# Mutations at the interface between an antibody Fv and a metal-binding protein

Target, a metal-binding protein from Alphaproteobacteria (possibly a single domain): MTSPLDAKDSAAPIPEGPTVYVCVTCRKPDDAADAPRAGLLLAEATAEAARGTRVTVRQVECLANCRRSLSAAMRKKDSWTYVFGDLSTPDDAAALIDGAMLLAEAEDGLLPWRGRPDALKGGLVARVPPLVLGPIPEDFE

Starting antibody Fv: VH: QVQLVESGGGVVQPGRSLRLSCAASGFTISNYYMHWVRQTPDRGLEWVAIIYPRYDIKFYADSVKGRFTISRDNYKNTLYLQMNSLRAEDTAVYFCARGGSEYSESPLMYYWGQGTLVTVSS VL: DIQMTQSPSTLSASVGDRVTITCRASQSVSEWLAWYQQKPGKAPKLLIYKASTLHTGVPSRFSGSGSGTEFTLTISGLQPDDFVTYYCLQYNDDFTFGQGTKVEIK

Computed backbone of the complex, before any changes:
């Protein structure tokens, strides 16, 4: 006879980040259908690159962007959320961690252009603003 | 209409200071990346400084770091360049330029003012 | 430091000509290259960014191509107002302009 565990703990605190989500089902465009999932290899390389940092790496089954090679997203509380495609394993694991650290240090909640790894400039798919928005600009470019 | 009008240029001696102004109209200056860029006939165009939207985040070209300060006054909708310890090589036409907003992909300069001439000579 | 070298420095052409201006970077700038036009006594005007994207309001006779270290601006069917100076700008991290190319009437 086992006693139920005491479940009086409420929901875990909302993580502040930085957190990198790596799509583990993505393949590179030229990979054979039976090759190991390159997205999983990237996720493992990214987790290794995160050791000793405050960056959390989480696997997700899909970011709905597998047609653009490997995908990842990065989030931090009250910051813009960034989604990337066209990533490569293992080469972009370090870029993802470097980018997450830049986002973590950014006062304005934006991933800085200056110092951003090139893979996180050309591979940018989307940026999603935080729930609390700044002033709306008069025009967009 | 987006408009940028620089002023405050002139002739000054080496070692002296000068403050340039860039009056913006048709948009709110604090919503955009703002830049200073200078031009000479022999060295061409040289980027000088950037200030980020809404925040006091600034970067400078190595040639002016420690001597020049970019700033803005949101009430006057005006960008400034404080130029201290001026040298002969600072002689140029100075342009202000508007980049993108925080919604833009990059801080690329899209719109420019007409420029103001700074001459540093003995 | 990234150096940007434009060629030619000066180009002679006639109205209606097709001309090509080249910009070479000392190291890769990926696709982060812009082209500006500058008329005498005026500010630069953005033509093309991200190597090949036309800025709003720029005539389709202007086109850009390239990536990495070598980029071209092509003007198909030169008009009288096109006989001015053109600059490339790399913006991969910081900002570096090329030295300019003056297009002169033959």
């Amino acid at each position: 006879m086992t006693s139920p565990l005491d479940a009086k703990d409420s929901a875990a605190p909302i993580p502040e980040g930085p957190t990198v989500y790596v799509c583990v089902t993505c393949r590179k465009p030229d990979d054979a259908a039976d090759a190991p999932r390159a997205g999983l290899l990237l996720a493992e390389a990214t987790a290794e690159a995160a050791r000793g940092t405050r960056v959390t790496v989480r696997q997700v089954e899909c970011l709905a962007n597998c047609r653009r090679s490997l995908s990842a997203a990065m989030r931090k509380k009250d910051s813009w959320t960034y989604v990337f495609g066209d990533l490569s394993t293992p080469d972009d694991a370090a870029a993802l961690i470097d980018g997450a650290m830049l986002l973590a240090e950014a006062e304005d909640g934006l991933l800085p252009w200056r110092g951003r790894p090139d893979a996180l400039k050309g591979g940018l798919v989307a940026r999603v603003p935080p729930l609390v928005l700044g002033p709306i600009p008069e025009d967009f470019e | 209409q987006v408009q940028l009008v620089e002023s405050g240029g002139g002739v000054v001696q080496p070692g002296r200071s000068l403050r340039l102004s860039c009056a913006a109209s048709g948009f709110t200056i604090s919503n955009y990346y703002m830049h200073w860029v200078r031009q000479t006939p022999d060295r061409g165009l040289e980027w000088v400084a950037i200030i980020y939207p809404r925040y006091d985040i600034k970067f400078y070209a190595d040639s002016v770091k420690g001597r020049f300060t970019i700033s803005r006054d949101n009430y006057k909708n005006t960008l400034y360049l404080q130029m201290n310890s001026l040298r002969a090589e600072d002689t140029a036409v100075y342009f202000c330029a508007r980049g993108g907003s925080e919604y833009s992909e990059s801080p690329l300069m899209y719109y420019w003012g007409q420029g103001t001439l700074v001459t540093v000579s003995s | 430091d990234i150096q940007m070298t434009q060629s030619p420095s000066t180009l002679s052409a006639s109205v209606g000509d097709r001309v090509t201006i080249t910009c070479r970077a000392s190291q890769s700038v990926s696709e982060w290259l812009a082209w500006y036009q500058q008329k005498p006594g005026k500010a630069p005007k953005l033509l093309i960014y991200k190597a090949s994207t036309l800025h709003t309001g720029v005539p389709s006779r202007f086109s850009g191509s390239g990536s990495g270290t070598e980029f071209t601006l092509t003007i198909s069917g030169l008009q009288p107002d096109d006989f001015v100076t053109y600059y490339c700008l790399q913006y991969n991290d910081d900002f570096t302009f090329g030295q300019g190319t003056k297009v002169e009437i033959k």

The site consists mostly of target loops. In the starting model, the heavy chain meets the target's acidic tail (Pro137 to Glu141), the strand residue Arg127 and the loop bearing Glu107 and Asp108. The light chain reaches target Lys121, and both chains contact target Trp113 and Arg114.

All structures and binding effects described here are computed, not measured. Numbering is sequential along each chain. Each candidate is made from, and compared with, the best design so far, called the incumbent.

## 1. Heavy-chain S106T

Heavy-chain S106T ranks better and is carried forward. Both serine and threonine at this CDR-H3 position lie against target Trp113, while light-chain Tyr91 stops packing against that residue. The added methyl group may fit the indole ring more closely.

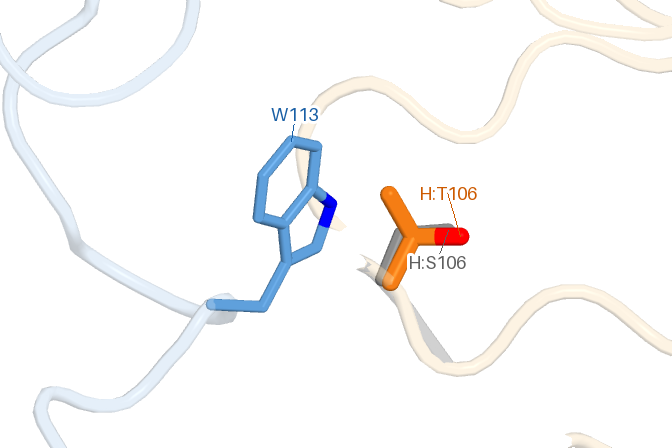
Heavy-chain S106T beside target Trp113, with the old side chain gray, the new one orange and the target blue. Only one of the repeated predictions is pictured each time, with dashes for its possible hydrogen bonds; the text goes by what most predictions agree on, which may be fewer bonds.

## 2. Heavy-chain G100R

Heavy-chain G100R is predicted to diminish binding and is set aside. Glycine here in CDR-H3 makes no lasting contact, whereas arginine hydrogen-bonds to the backbone of target Glu141. Losses elsewhere may outweigh the gain: heavy-chain Asn31 and Tyr32 leave target Pro137, and heavy-chain Glu102 loses its backbone hydrogen bond to target Arg127.

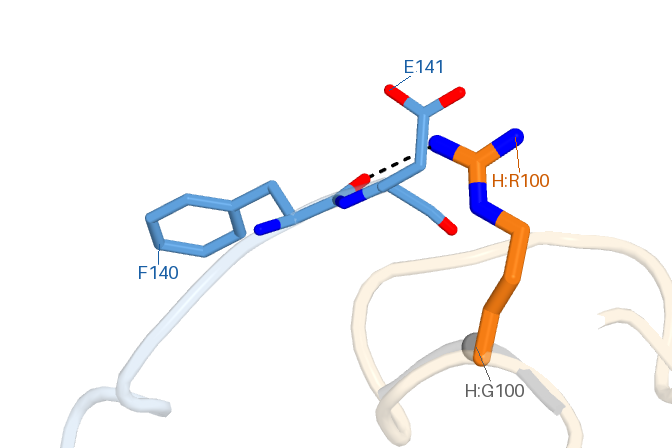
Heavy-chain G100R with target Phe140 and Glu141.

## 3. Heavy-chain Y32W and Y55G

Together, heavy-chain Y32W and Y55G rank worse, so the incumbent stands. In CDR-H1, tryptophan rests on target Asp139 but lacks tyrosine's hydrogen bonds to Glu138 and Asp139. In CDR-H2, glycine gives up the packing against target Glu107 and Asp108. Either loss could be responsible.

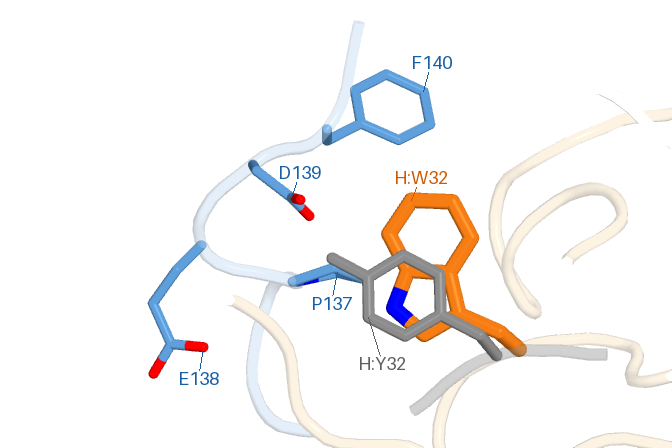
Heavy-chain Y32W with target Pro137 to Phe140.

## 4. Light-chain Y91V

Light-chain Y91V ranks about the same and is not adopted. This CDR-L3 residue hydrogen-bonds to target Trp113 through its backbone, which valine can also do. Nearby contacts shift: light-chain Asp94 gains a salt bridge to target Arg114, while light-chain Asn92 loses its bond to Trp113.

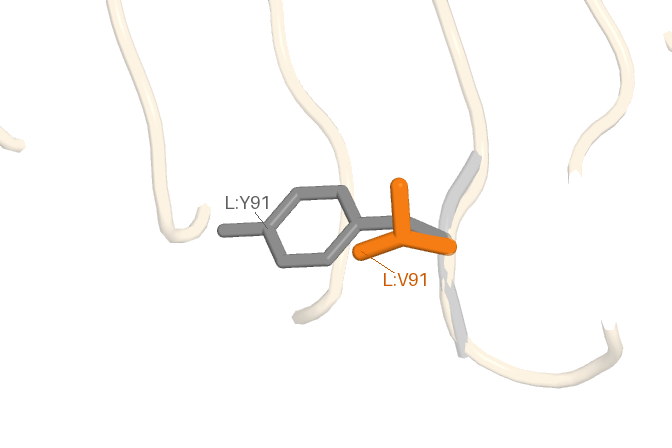
Light-chain Y91V, with no target residue near enough to draw.

## 5. Heavy-chain G100R and E102P, light-chain S30D

Combining heavy-chain G100R and E102P with light-chain S30D is expected to enhance affinity, and all three join the incumbent. In CDR-H3, Pro102 trades a backbone hydrogen bond to target Arg127 for packing against target Pro137, and may stiffen the loop. Heavy-chain Arg100 makes no persistent contact, and Asp30 in CDR-L1 sits near the like-charged target Asp118.

Because G100R alone ranks worse, proline is a plausible source of the gain, but no candidate isolates it.

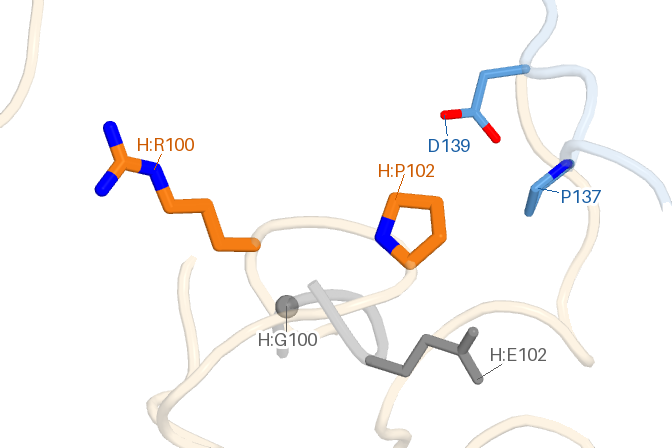
Heavy-chain E102P and G100R with target Pro137 and Asp139, the old binder superposed on the new pose.

## 6. Heavy-chain G26K

The predicted effect of heavy-chain G26K is neutral, and glycine stays. Both residues only graze the target's tail from CDR-H1, and lysine forms no salt bridge despite the nearby acids.

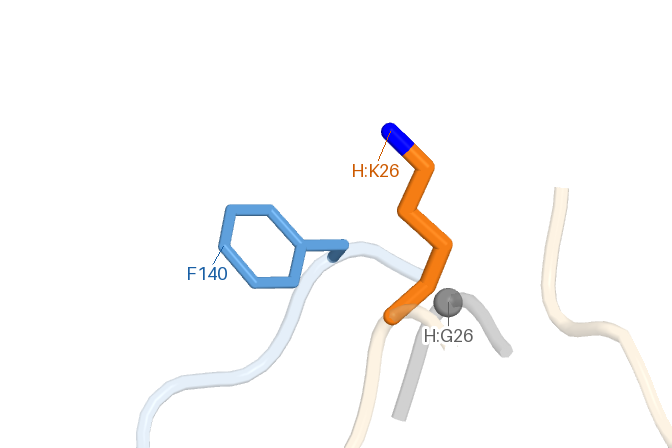
Heavy-chain G26K with target Phe140.

## 7. Heavy-chain Y55T

Heavy-chain Y55T leaves predicted binding essentially unchanged and is not kept. The shorter side chain loses tyrosine's packing against target Glu107 and Asp108, along with its hydrogen bond to the Glu107 backbone. A new salt bridge from heavy-chain Arg54 to target Asp108 may compensate.

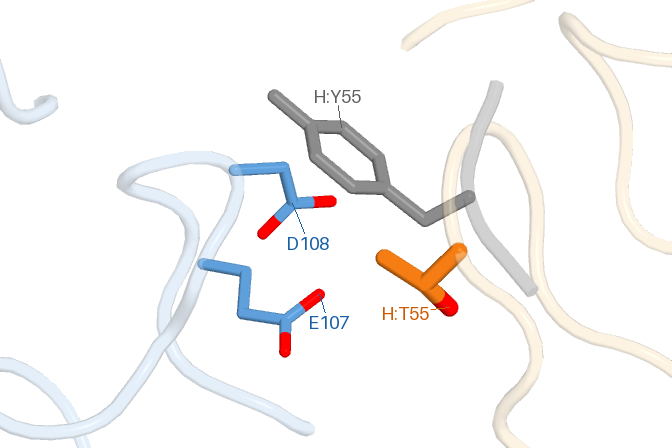
Heavy-chain Y55T with target Glu107 and Asp108.

## 8. Light-chain W32D

With light-chain W32D, the candidate is expected to be a much weaker binder and is discarded. The CDR-L1 tryptophan spans target Trp113 and Lys121, whereas aspartate touches only Trp113 and does not pair with the lysine. This patch appears to favor a broad ring, which can cover both an indole and lysine's aliphatic stem.

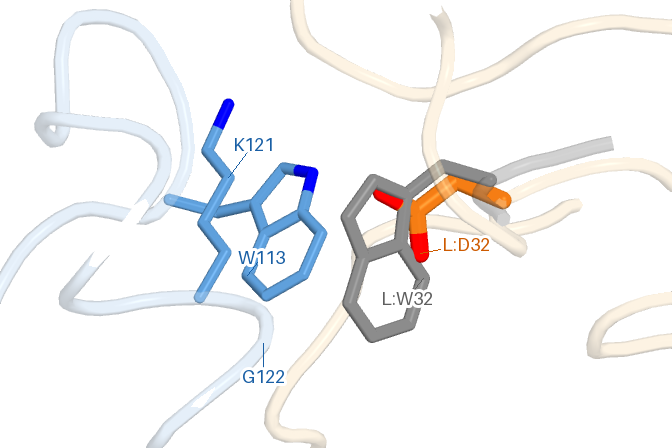
Light-chain W32D with target Trp113, Lys121 and Gly122.

## 9. Heavy-chain Y103I

Heavy-chain Y103I ranks about level with the incumbent, which is retained. The CDR-H3 backbone still hydrogen-bonds to target Arg127, while side-chain packing moves from target Trp80 and Leu133 to Leu110. One hydrophobic arrangement seems to substitute for the other.

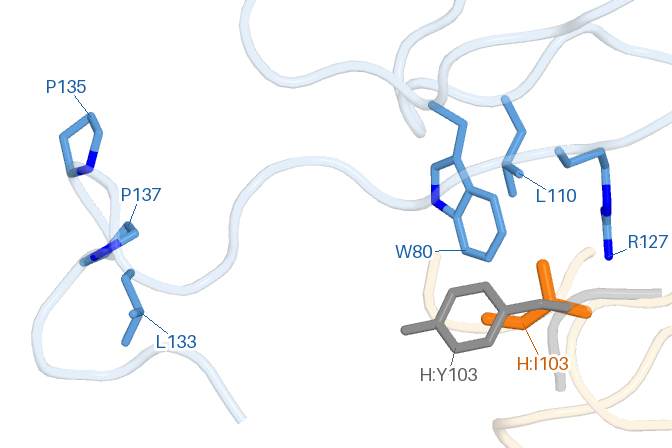
Heavy-chain Y103I with target Trp80, Leu110, Arg127 and Leu133.

## 10. Heavy-chain Y103M, light-chain D30R and W32Y

Heavy-chain Y103M with light-chain D30R and W32Y ranks far worse, and none is kept. Methionine preserves the backbone bond to target Arg127 but loses the packing against Trp80 and Leu133 without replacing it. Light-chain Arg30 removes a like-charge pairing and touches target Asp118, while light-chain Tyr32 still contacts target Trp113 and Lys121. The lost packing or the smaller ring may be costly, but their effects cannot be separated.

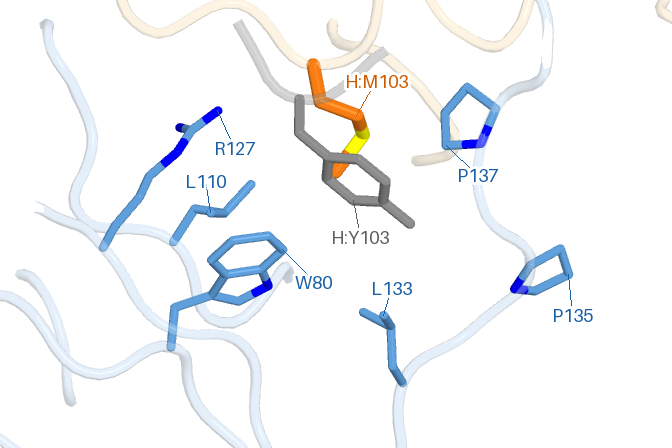
Heavy-chain Y103M with target Trp80, Leu110, Arg127 and Leu133.

## 11. Heavy-chain Y103R, light-chain Y91S

For heavy-chain Y103R with light-chain Y91S, the predicted effect is negative, and both tyrosines stay. The backbone bonds to target Arg127 and Trp113 survive. Like isoleucine, arginine shifts onto target Leu110, but it brings a charge to a hydrophobic patch. That mismatch, or the loss of bulk with serine, may explain the result.

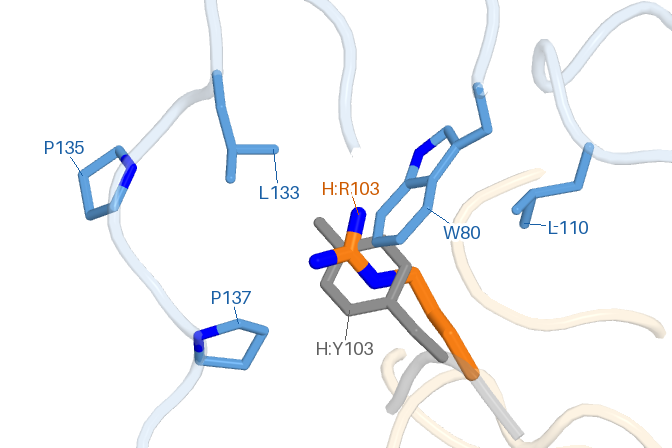
Heavy-chain Y103R with target Trp80, Leu110 and Leu133.

## 12. Heavy-chain G26N and T106K, light-chain N92R

Heavy-chain G26N and T106K plus light-chain N92R are predicted to diminish binding sharply and are dropped. Heavy-chain Asn26 has no stable contact. Heavy-chain Lys106 still touches target Trp113, but the neighboring Pro107 no longer does, and heavy-chain Glu105 loses its salt bridge to target Arg127. Light-chain Arg92 replaces a backbone bond to target Lys121 with a close approach of like charges. Added positive charge probably suits this already basic region poorly.

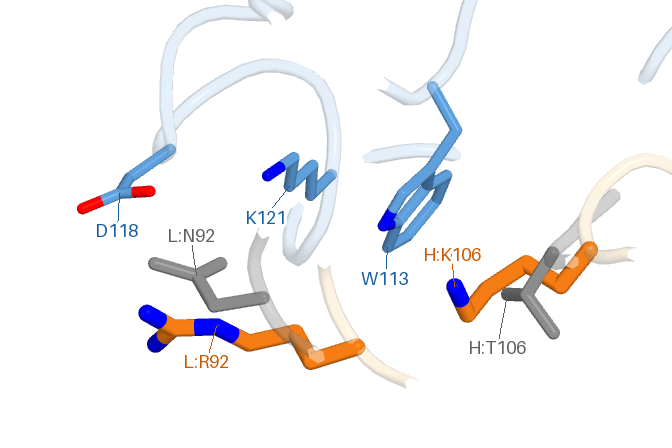
Light-chain N92R and heavy-chain T106K with target Trp113, Asp118 and Lys121.

## 13. Light-chain Y91L

Light-chain Y91L is expected to reduce affinity, so the incumbent remains. Leucine keeps the backbone bond to target Trp113, and the only contact lost is between heavy-chain Tyr32 and target Asp139. The contacts do not explain why leucine is costly when valine is neutral in an earlier incumbent.

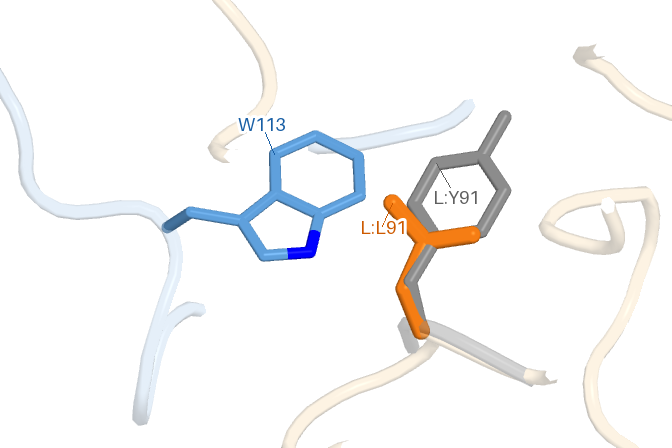
Light-chain Y91L with target Trp113.

## 14. Heavy-chain Y55W, light-chain D94M

The pairing of heavy-chain Y55W and light-chain D94M ranks worse and is set aside. Tryptophan extends the packing to target Ala106 but loses the hydrogen bond to the Glu107 backbone. Methionine settles against target Arg114, while light-chain Asp93 loses its contacts with Arg114 and Gly115, and light-chain Asn92 its bond to target Trp113. The added packing may not repay the lost hydrogen bonds.

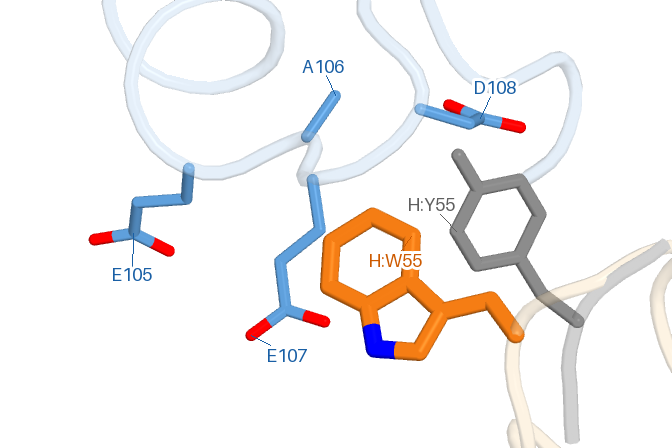
Heavy-chain Y55W with target Glu105, Ala106, Glu107 and Asp108.

## 15. Heavy-chain F27I and I57R

Heavy-chain F27I and I57R are predicted to boost binding, and both are adopted. In CDR-H1, isoleucine packs against target Asp139, where phenylalanine only brushed Phe140. In CDR-H2, arginine replaces a disengaged isoleucine, lying along target Pro112 and hydrogen-bonding to the Arg114 backbone. Heavy-chain Tyr52 gains the same contacts. Arginine's reach and hydrogen-bond donors plausibly suit this loop, although neither mutation is tested alone.

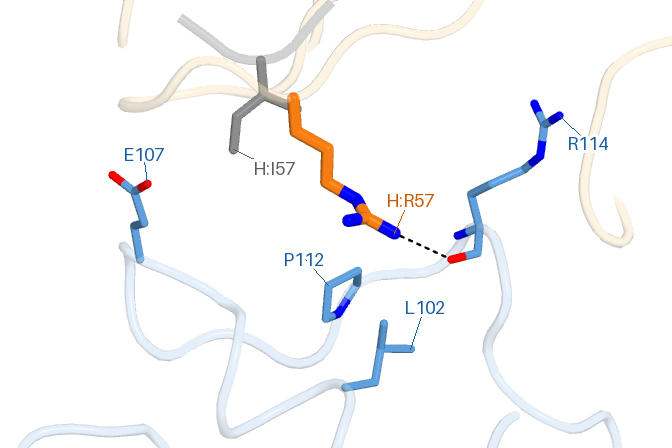
Heavy-chain I57R with target Leu102, Glu107, Pro112 and Arg114.

## The resulting design

Candidate 15 is the best overall and ranks far better than the start, with a confidently predicted interface. It carries heavy-chain F27I, I57R, G100R, E102P and S106T, and light-chain S30D.

Final sequence: VH: QVQLVESGGGVVQPGRSLRLSCAASGITISNYYMHWVRQTPDRGLEWVAIIYPRYDRKFYADSVKGRFTISRDNYKNTLYLQMNSLRAEDTAVYFCARGRSPYSETPLMYYWGQGTLVTVSS VL: DIQMTQSPSTLSASVGDRVTITCRASQSVDEWLAWYQQKPGKAPKLLIYKASTLHTGVPSRFSGSGSGTEFTLTISGLQPDDFVTYYCLQYNDDFTFGQGTKVEIK

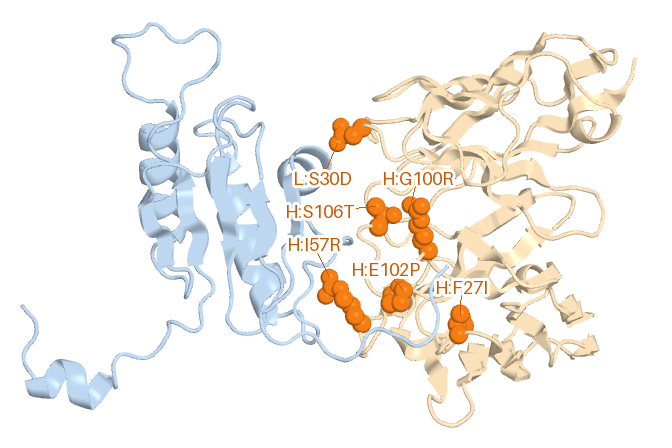
The final complex, with the target pale blue, the binder pale orange and the side chains that differ from the start as orange spheres.

## What the predictions favor

The predictions favor a binder that surrounds target Trp113, with tryptophan at light-chain 32, threonine and proline at heavy-chain 106 and 107, and backbone hydrogen bonds from light-chain 91 and 92. Acidic side chains complement the nearby basic residues: light-chain Asp93 pairs with target Arg114 and Lys121, and heavy-chain Glu105 with target Arg116 and Arg127.

Heavy-chain 103 bonds to target Arg127 through its backbone and accepts tyrosine or isoleucine for hydrophobic packing. In CDR-H2, Tyr52 and Arg57 hydrogen-bond to the target backbone, while Arg54 pairs with target Asp108. Nonpolar heavy-chain Ile27 and Pro102 meet the tail, although they, like Arg57, are supported only in combination with other mutations.

The predictions disfavor shrinking light-chain Trp32 or placing leucine at light-chain 91. Combined mutations also argue against positive charge at heavy-chain 103 and 106 or light-chain 92, and against bulk gained at the expense of existing hydrogen bonds.